# Side-chain changes in a minibinder for a SixA phosphatase family protein

The target is a SixA phosphatase family protein from Succinimonas.

Target sequence: MNARDAVAGGGLVILMRHGDYSVTADGRKGLNAAGIAAAERSARFISEELGITGVSALFSSDAERACETAEIVGRHLKYEERIQDVALRPGGSGIAELVFSEYCEKRVIIVTHIPVIETQYAAFLGRNAFFEFRPAALTVLKYIPGKLCYEQIASFPE

Starting minibinder: PVERVRELLEAVVRDPENREEHMRALLEFIRENYAEGKPKDLEYYREAYQANKDPDDPEEEAALRQTLSFLVRHFLPEEEAEELVRVLRAL

All structures and binding outcomes here come from computed models of the complex, not from measurements.

## 1. F to N at position 70

The first candidate changes F to N at position 70, in the binder's fourth helix, where the phenylalanine rests against target E118 and T119. The result is a better predicted binder than the starting design, and the change is carried forward.

N70 stays against target E118 and forms hydrogen bonds with it and with the backbone of target P115. An amide probably suits these polar partners better than a nonpolar ring does. Elsewhere, binder A63 gains contact with target P115, while binder Y44 loses a hydrogen bond to the backbone of target F133.

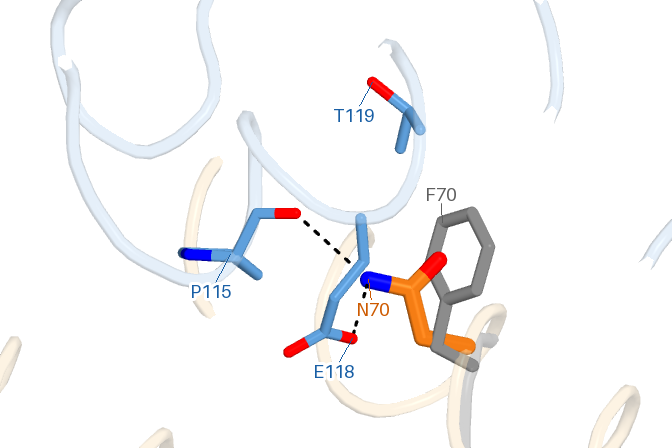
F to N at position 70, with the old side chain in gray, the new one in orange, and target P115, E118 and T119 in blue. These views use one predicted model apiece and draw its polar contacts as dashes; a bond that most other predictions lack is treated as absent in the text.

## 2. T to V at position 67

Binder T67, also in helix 4, touches target P115. Changing T to V at position 67 gives about the same predicted binding as the best design so far, so threonine stays.

The similarly shaped valine still meets target P115, which suggests that the threonine hydroxyl is not essential. A few contacts lapse elsewhere without evident cost.

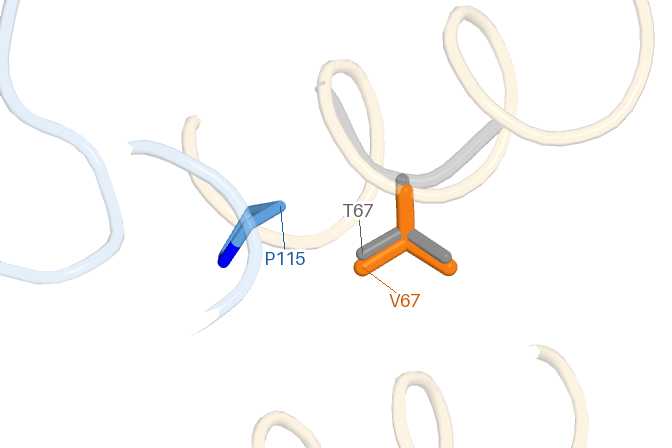
T to V at position 67, beside target P115.

## 3. Y to R at position 44

This candidate changes Y to R at position 44, in helix 3. The tyrosine lies among target I114, E118, F130, E132 and F133, and hydrogen-bonds to E118. The candidate is a far poorer predicted binder than the best design so far and is dropped.

R44 touches only target E132, and binder D41 and Y45 both lose contact with target F130. A positive charge might seem suited to the nearby glutamates, but a flexible arginine apparently cannot replace a ring that fits this partly hydrophobic surface.

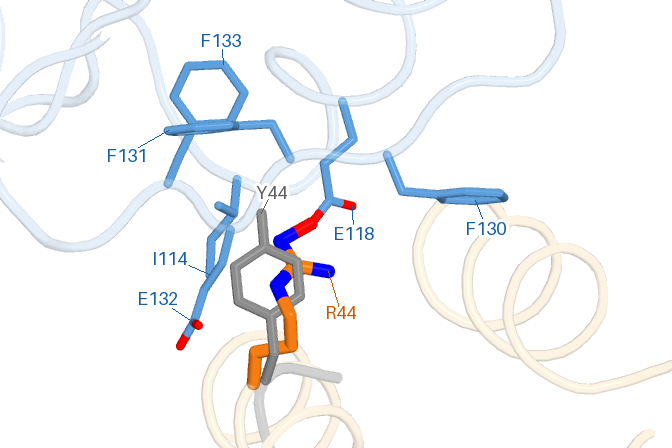
Y to R at position 44, among target I114, E118, F130, E132 and F133.

## 4. A to W at position 63

In helix 4, binder A63 sits against target P90 and P115. With A to W at position 63, predicted binding is on a par with the best design so far, and alanine is retained.

Tryptophan touches the same prolines, while binder Y44 loses contact with target I114. There seems to be room for a large side chain here, though the bulk finds no new partner.

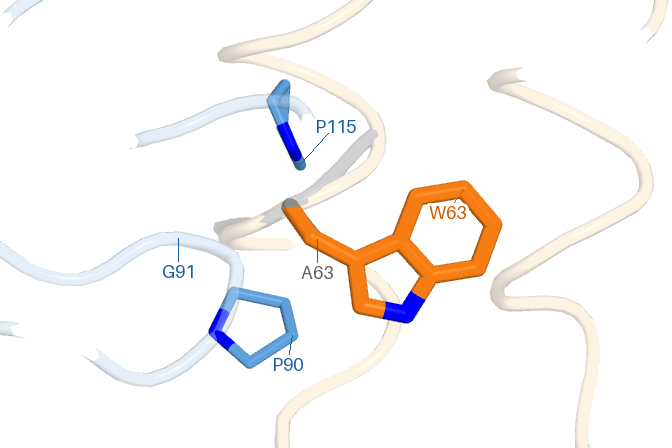
A to W at position 63, with target P90, G91 and P115.

## 5. A to D at position 63

The next change, A to D at position 63, replaces the same methyl group beside target P90 and P115. A much poorer predicted binder results, and the best design so far stands.

D63 keeps target P90 and hydrogen-bonds to the backbone of target G91, but it loses P115. Binder Y44, N52 and A62 each give up a contact too. Since tryptophan is tolerated, size is an unlikely cause. More probably, partly burying a charge beside the prolines costs more than the hydrogen bond returns.

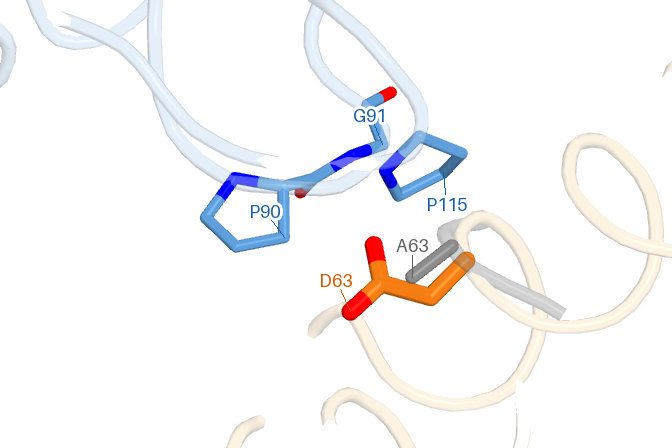
A to D at position 63, near target P90, G91 and P115.

## 6. H to F at position 74

Binder H74, farther along helix 4, leans on target F130. Changing H to F at position 74 makes a far poorer predicted binder than the best design so far, so histidine remains.

F74 still meets target F130. However, binder D41 loses that residue, binder D54 loses its salt bridge to target K29, and binder Q66 loses its hydrogen bond to the backbone of target V116. The larger, nonpolar ring may shift how the whole binder sits.

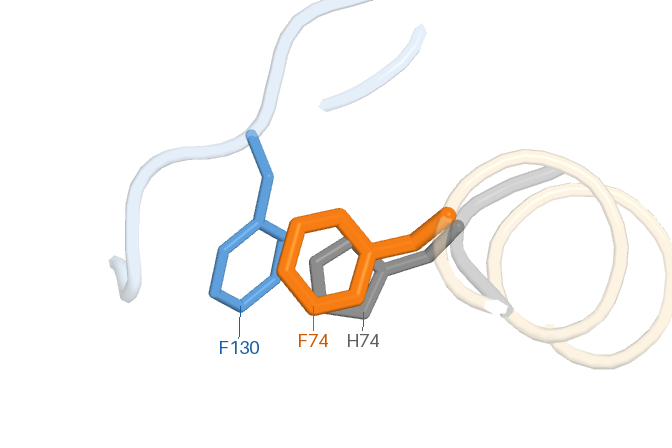
H to F at position 74, beside target F130.

## 7. D to N at position 41

Binder D41, in helix 3, touches target F130 and in the starting model lies near the like charge of target E132. The change of D to N at position 41 removes the binder's charge there. This candidate is a poorer predicted binder than the best design so far and is set aside.

N41 keeps the contact with target F130. Binder Y44 regains its hydrogen bond to target F133, but binder Q66 parts from target V116. Because the shape hardly changes, the carboxylate itself may be useful despite its acidic neighbor.

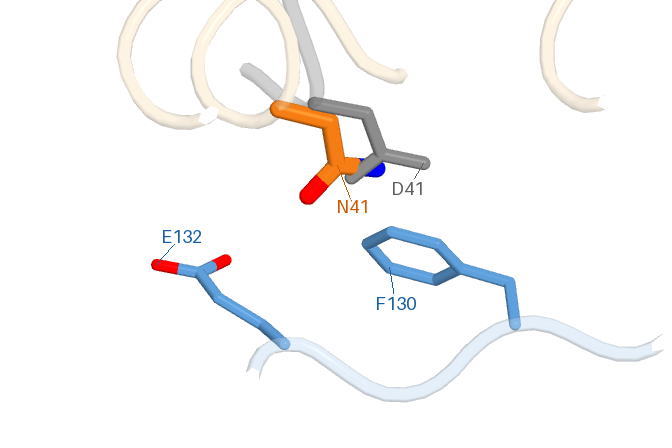
D to N at position 41, with target F130 and E132.

## 8. D to L at position 41

Changing D to L at position 41 puts a hydrophobic side chain where aspartate meets target F130. Compared with the best design so far, this is a much poorer predicted binder, and it is not kept.

Leucine also touches target F130, and the only contact lost is between binder A63 and target P115. The contacts do not explain so large a drop.

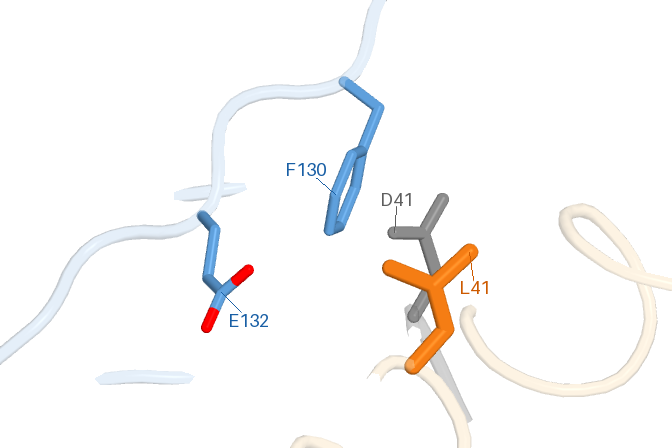
D to L at position 41, near target F130 and E132.

## 9. N to S at position 52

Binder N52, in helix 3, contacts target P90 and hydrogen-bonds to the backbone of target I114. After a change of N to S at position 52, predicted binding is essentially unchanged, and the best design so far keeps asparagine.

The shorter serine has no lasting contact with the target, and binder Q66 separates from target V116. New contacts may compensate: binder A51 reaches target I114, and binder D54 and D56 form salt bridges with target R65 and K29, respectively.

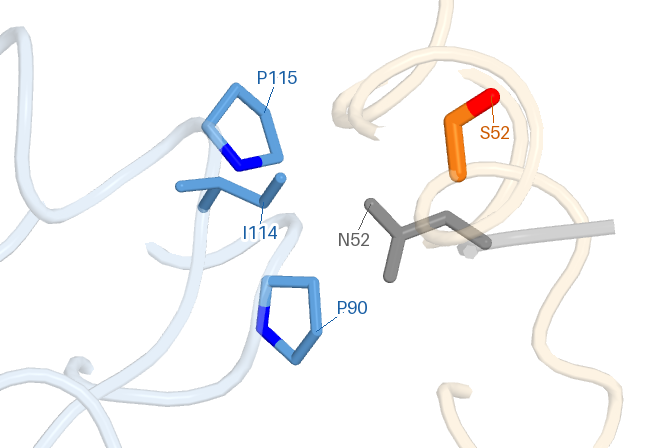
N to S at position 52, with target P90, I114 and P115.

## 10. R to L at position 73

Here the change is R to L at position 73, in helix 4, where arginine only grazes target N128. The candidate is neither a better nor a poorer predicted binder than the best design so far, and it is not adopted.

Leucine's contact with target N128 is just as faint, and binder Q66 loses its hold on target V116. Position 73 is probably too peripheral for its charge to matter much.

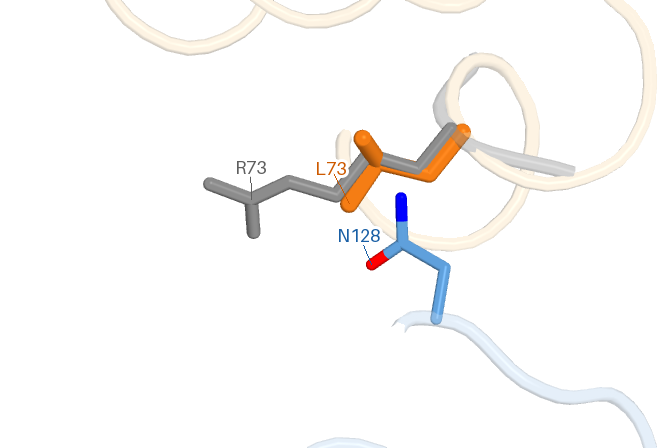
R to L at position 73, beside target N128.

## 11. D to M at position 41

With D to M at position 41, a long, flexible side chain replaces the aspartate next to target F130. The outcome is a poorer predicted binder than the best design so far, so aspartate stays.

M41 touches target F130 and E132, and the backbone of binder R73 gains a hydrogen bond to target N128. Meanwhile, binder N52 loses target P90 and binder Q66 loses target T119. Asparagine, leucine and methionine all fall short, suggesting a role for the negative charge that the contacts do not reveal.

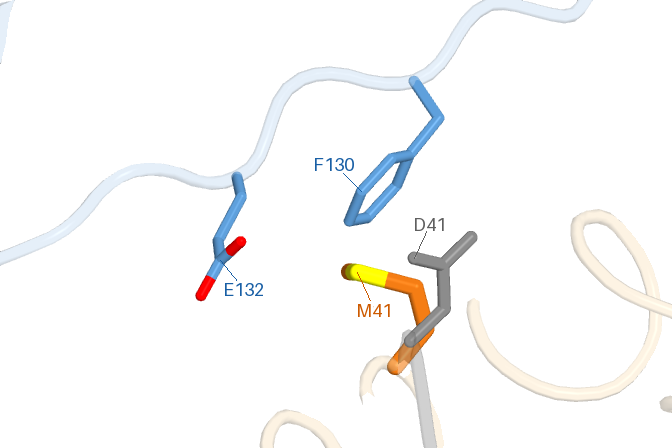
D to M at position 41, alongside target F130 and E132.

## 12. H to Y at position 74

This candidate changes H to Y at position 74, where histidine lies against target F130. It is a poorer predicted binder than the best design so far and is discarded.

Tyrosine maintains that contact and no others change, so the contacts offer no explanation. Taken with the phenylalanine result, this suggests that histidine's smaller, polar ring fits better than a six-membered one.

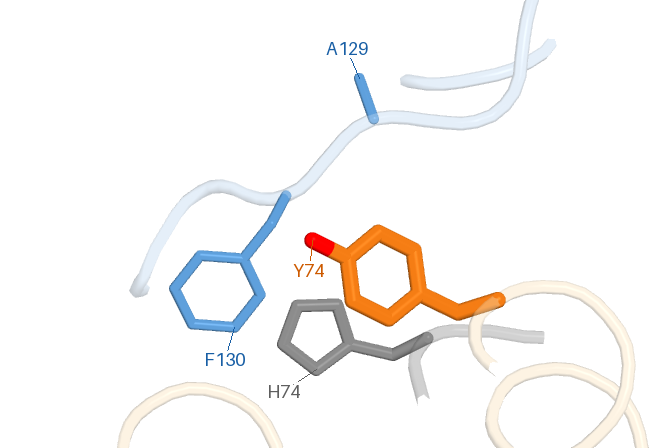
H to Y at position 74, with target A129 and F130.

## 13. E to D at position 59

Binder E59, in helix 4, pairs with target R89 in the starting model but merely brushes target P90 in the best design so far. Changing E to D at position 59 yields a better predicted binder, and D59 is carried forward with N70.

D59 forms a salt bridge with target R89. Aspartate carries the same charge on a shorter, less flexible side chain, which may hold the carboxylate more steadily beside the arginine.

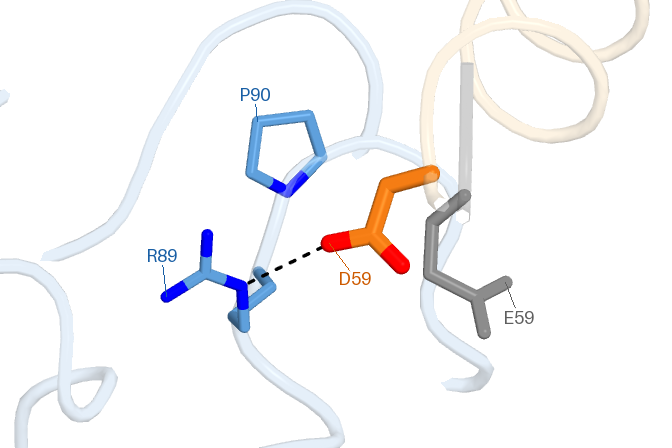
E to D at position 59, near target R89 and P90.

## 14. A to Q at position 51

In helix 3, binder A51 makes glancing contact with target Y21 and I114. The candidate with A to Q at position 51 is a poorer predicted binder than the best design so far, and alanine remains.

Q51 hydrogen-bonds to target R17 and rests on target Y21. However, binder D59 loses its salt bridge to target R89, and binder T67 loses target P115. These losses appear to outweigh the local gain.

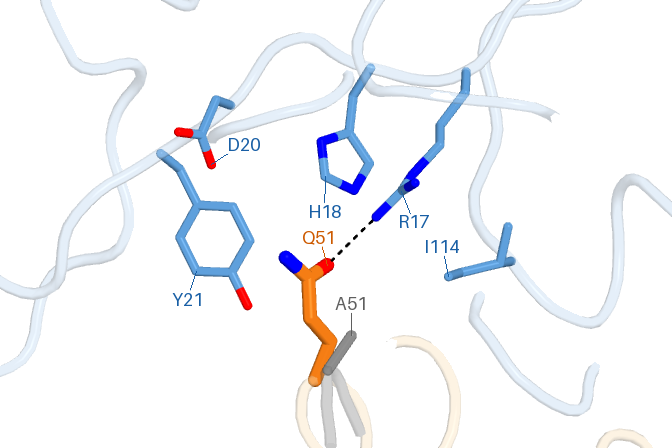
A to Q at position 51, among target R17, H18, D20, Y21 and I114.

## 15. Y to R at position 44

The change of Y to R at position 44 is now made with binder D59 present. The tyrosine still contacts target I114, E118, F130, E132 and F133, with a hydrogen bond to E118. Relative to the best design so far, the candidate is a far poorer predicted binder and is rejected.

This time R44 forms a salt bridge with target E118, hydrogen-bonds to the backbone of target F131 and touches target E132. Even with these partners it lacks the ring's hydrophobic contacts, which supports the inference that they are central to this position.

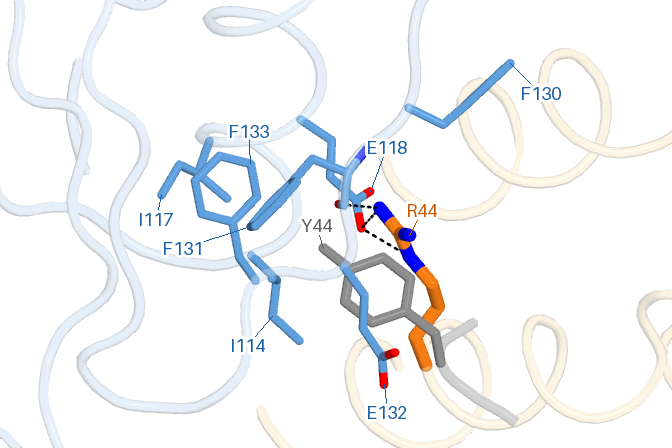
Y to R at position 44, with target I114, E118, F130, F131, E132 and F133.

## 16. R to Y at position 46

Binder R46, in helix 3, has no consistent contact with the target. Changing R to Y at position 46 leaves predicted binding level with the best design so far, which keeps arginine.

Tyrosine does not engage the target either, although binder Y44 regains its hydrogen bond to the backbone of target F133. Position 46 probably faces away from the interface.

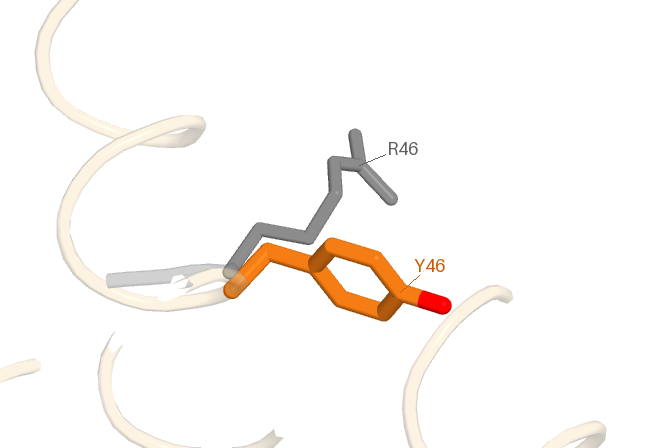
R to Y at position 46, with no target residue near enough to be drawn.

## 17. Y to W at position 45

Binder Y45, in helix 3, rests against target F130. With Y to W at position 45, the design is a poorer predicted binder than the best design so far, so tyrosine is kept.

W45 still touches target F130, but binder D41 no longer does. Binder Y44 also loses target I114, and binder Q66 loses its hydrogen bond to target G91. The bulkier ring may nudge its neighbors out of place.

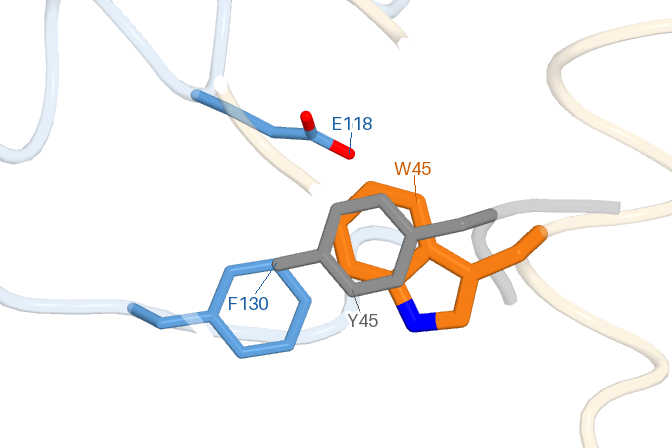
Y to W at position 45, beside target E118 and F130.

## The resulting design and what the target favors

The best design overall combines F to N at position 70 with E to D at position 59. It is a far better predicted binder than the starting design, and its interface is modelled with confidence.

Final minibinder: PVERVRELLEAVVRDPENREEHMRALLEFIRENYAEGKPKDLEYYREAYQANKDPDDPDEEAALRQTLSNLVRHFLPEEEAEELVRVLRAL

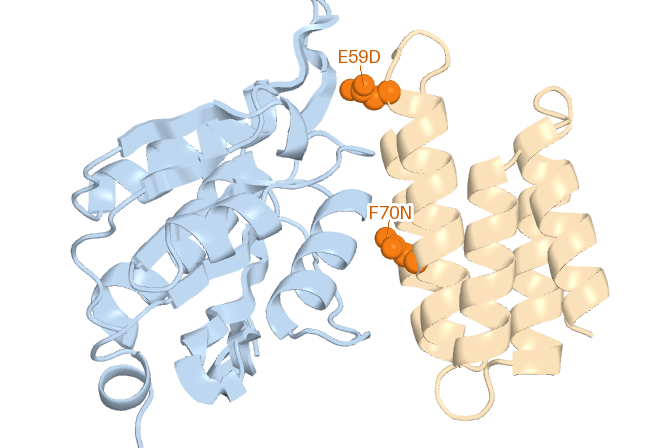
The final complex, with the target in pale blue, the binder in pale orange and the changed side chains, N70 and D59, as orange spheres.

The predictions favor an interface carried by binder helices 3 and 4. Helix 3 supplies tyrosine at position 44, spanning target I114, F130 and F133 and hydrogen-bonding to target E118. Helix 4 supplies amides: binder N70 bonds to target E118 and the P115 backbone, while binder Q66, never itself varied, bonds to the target backbone at G91, G92 and V116.

A short acidic side chain is favored at position 59, facing target R89. Binder E47 and D54, also unvaried, add salt bridges, the former to target R17 and R134 and the latter to target K29. Around target F130, the models prefer binder D41, Y45 and H74 to every replacement tried.

The predictions argue against arginine at binder position 44, aspartate at 63, glutamine at 51, neutral replacements at 41 and larger rings at 45 or 74. The changes tried at positions 46, 52, 67 and 73, and tryptophan at 63, are tolerated but bring no predicted gain.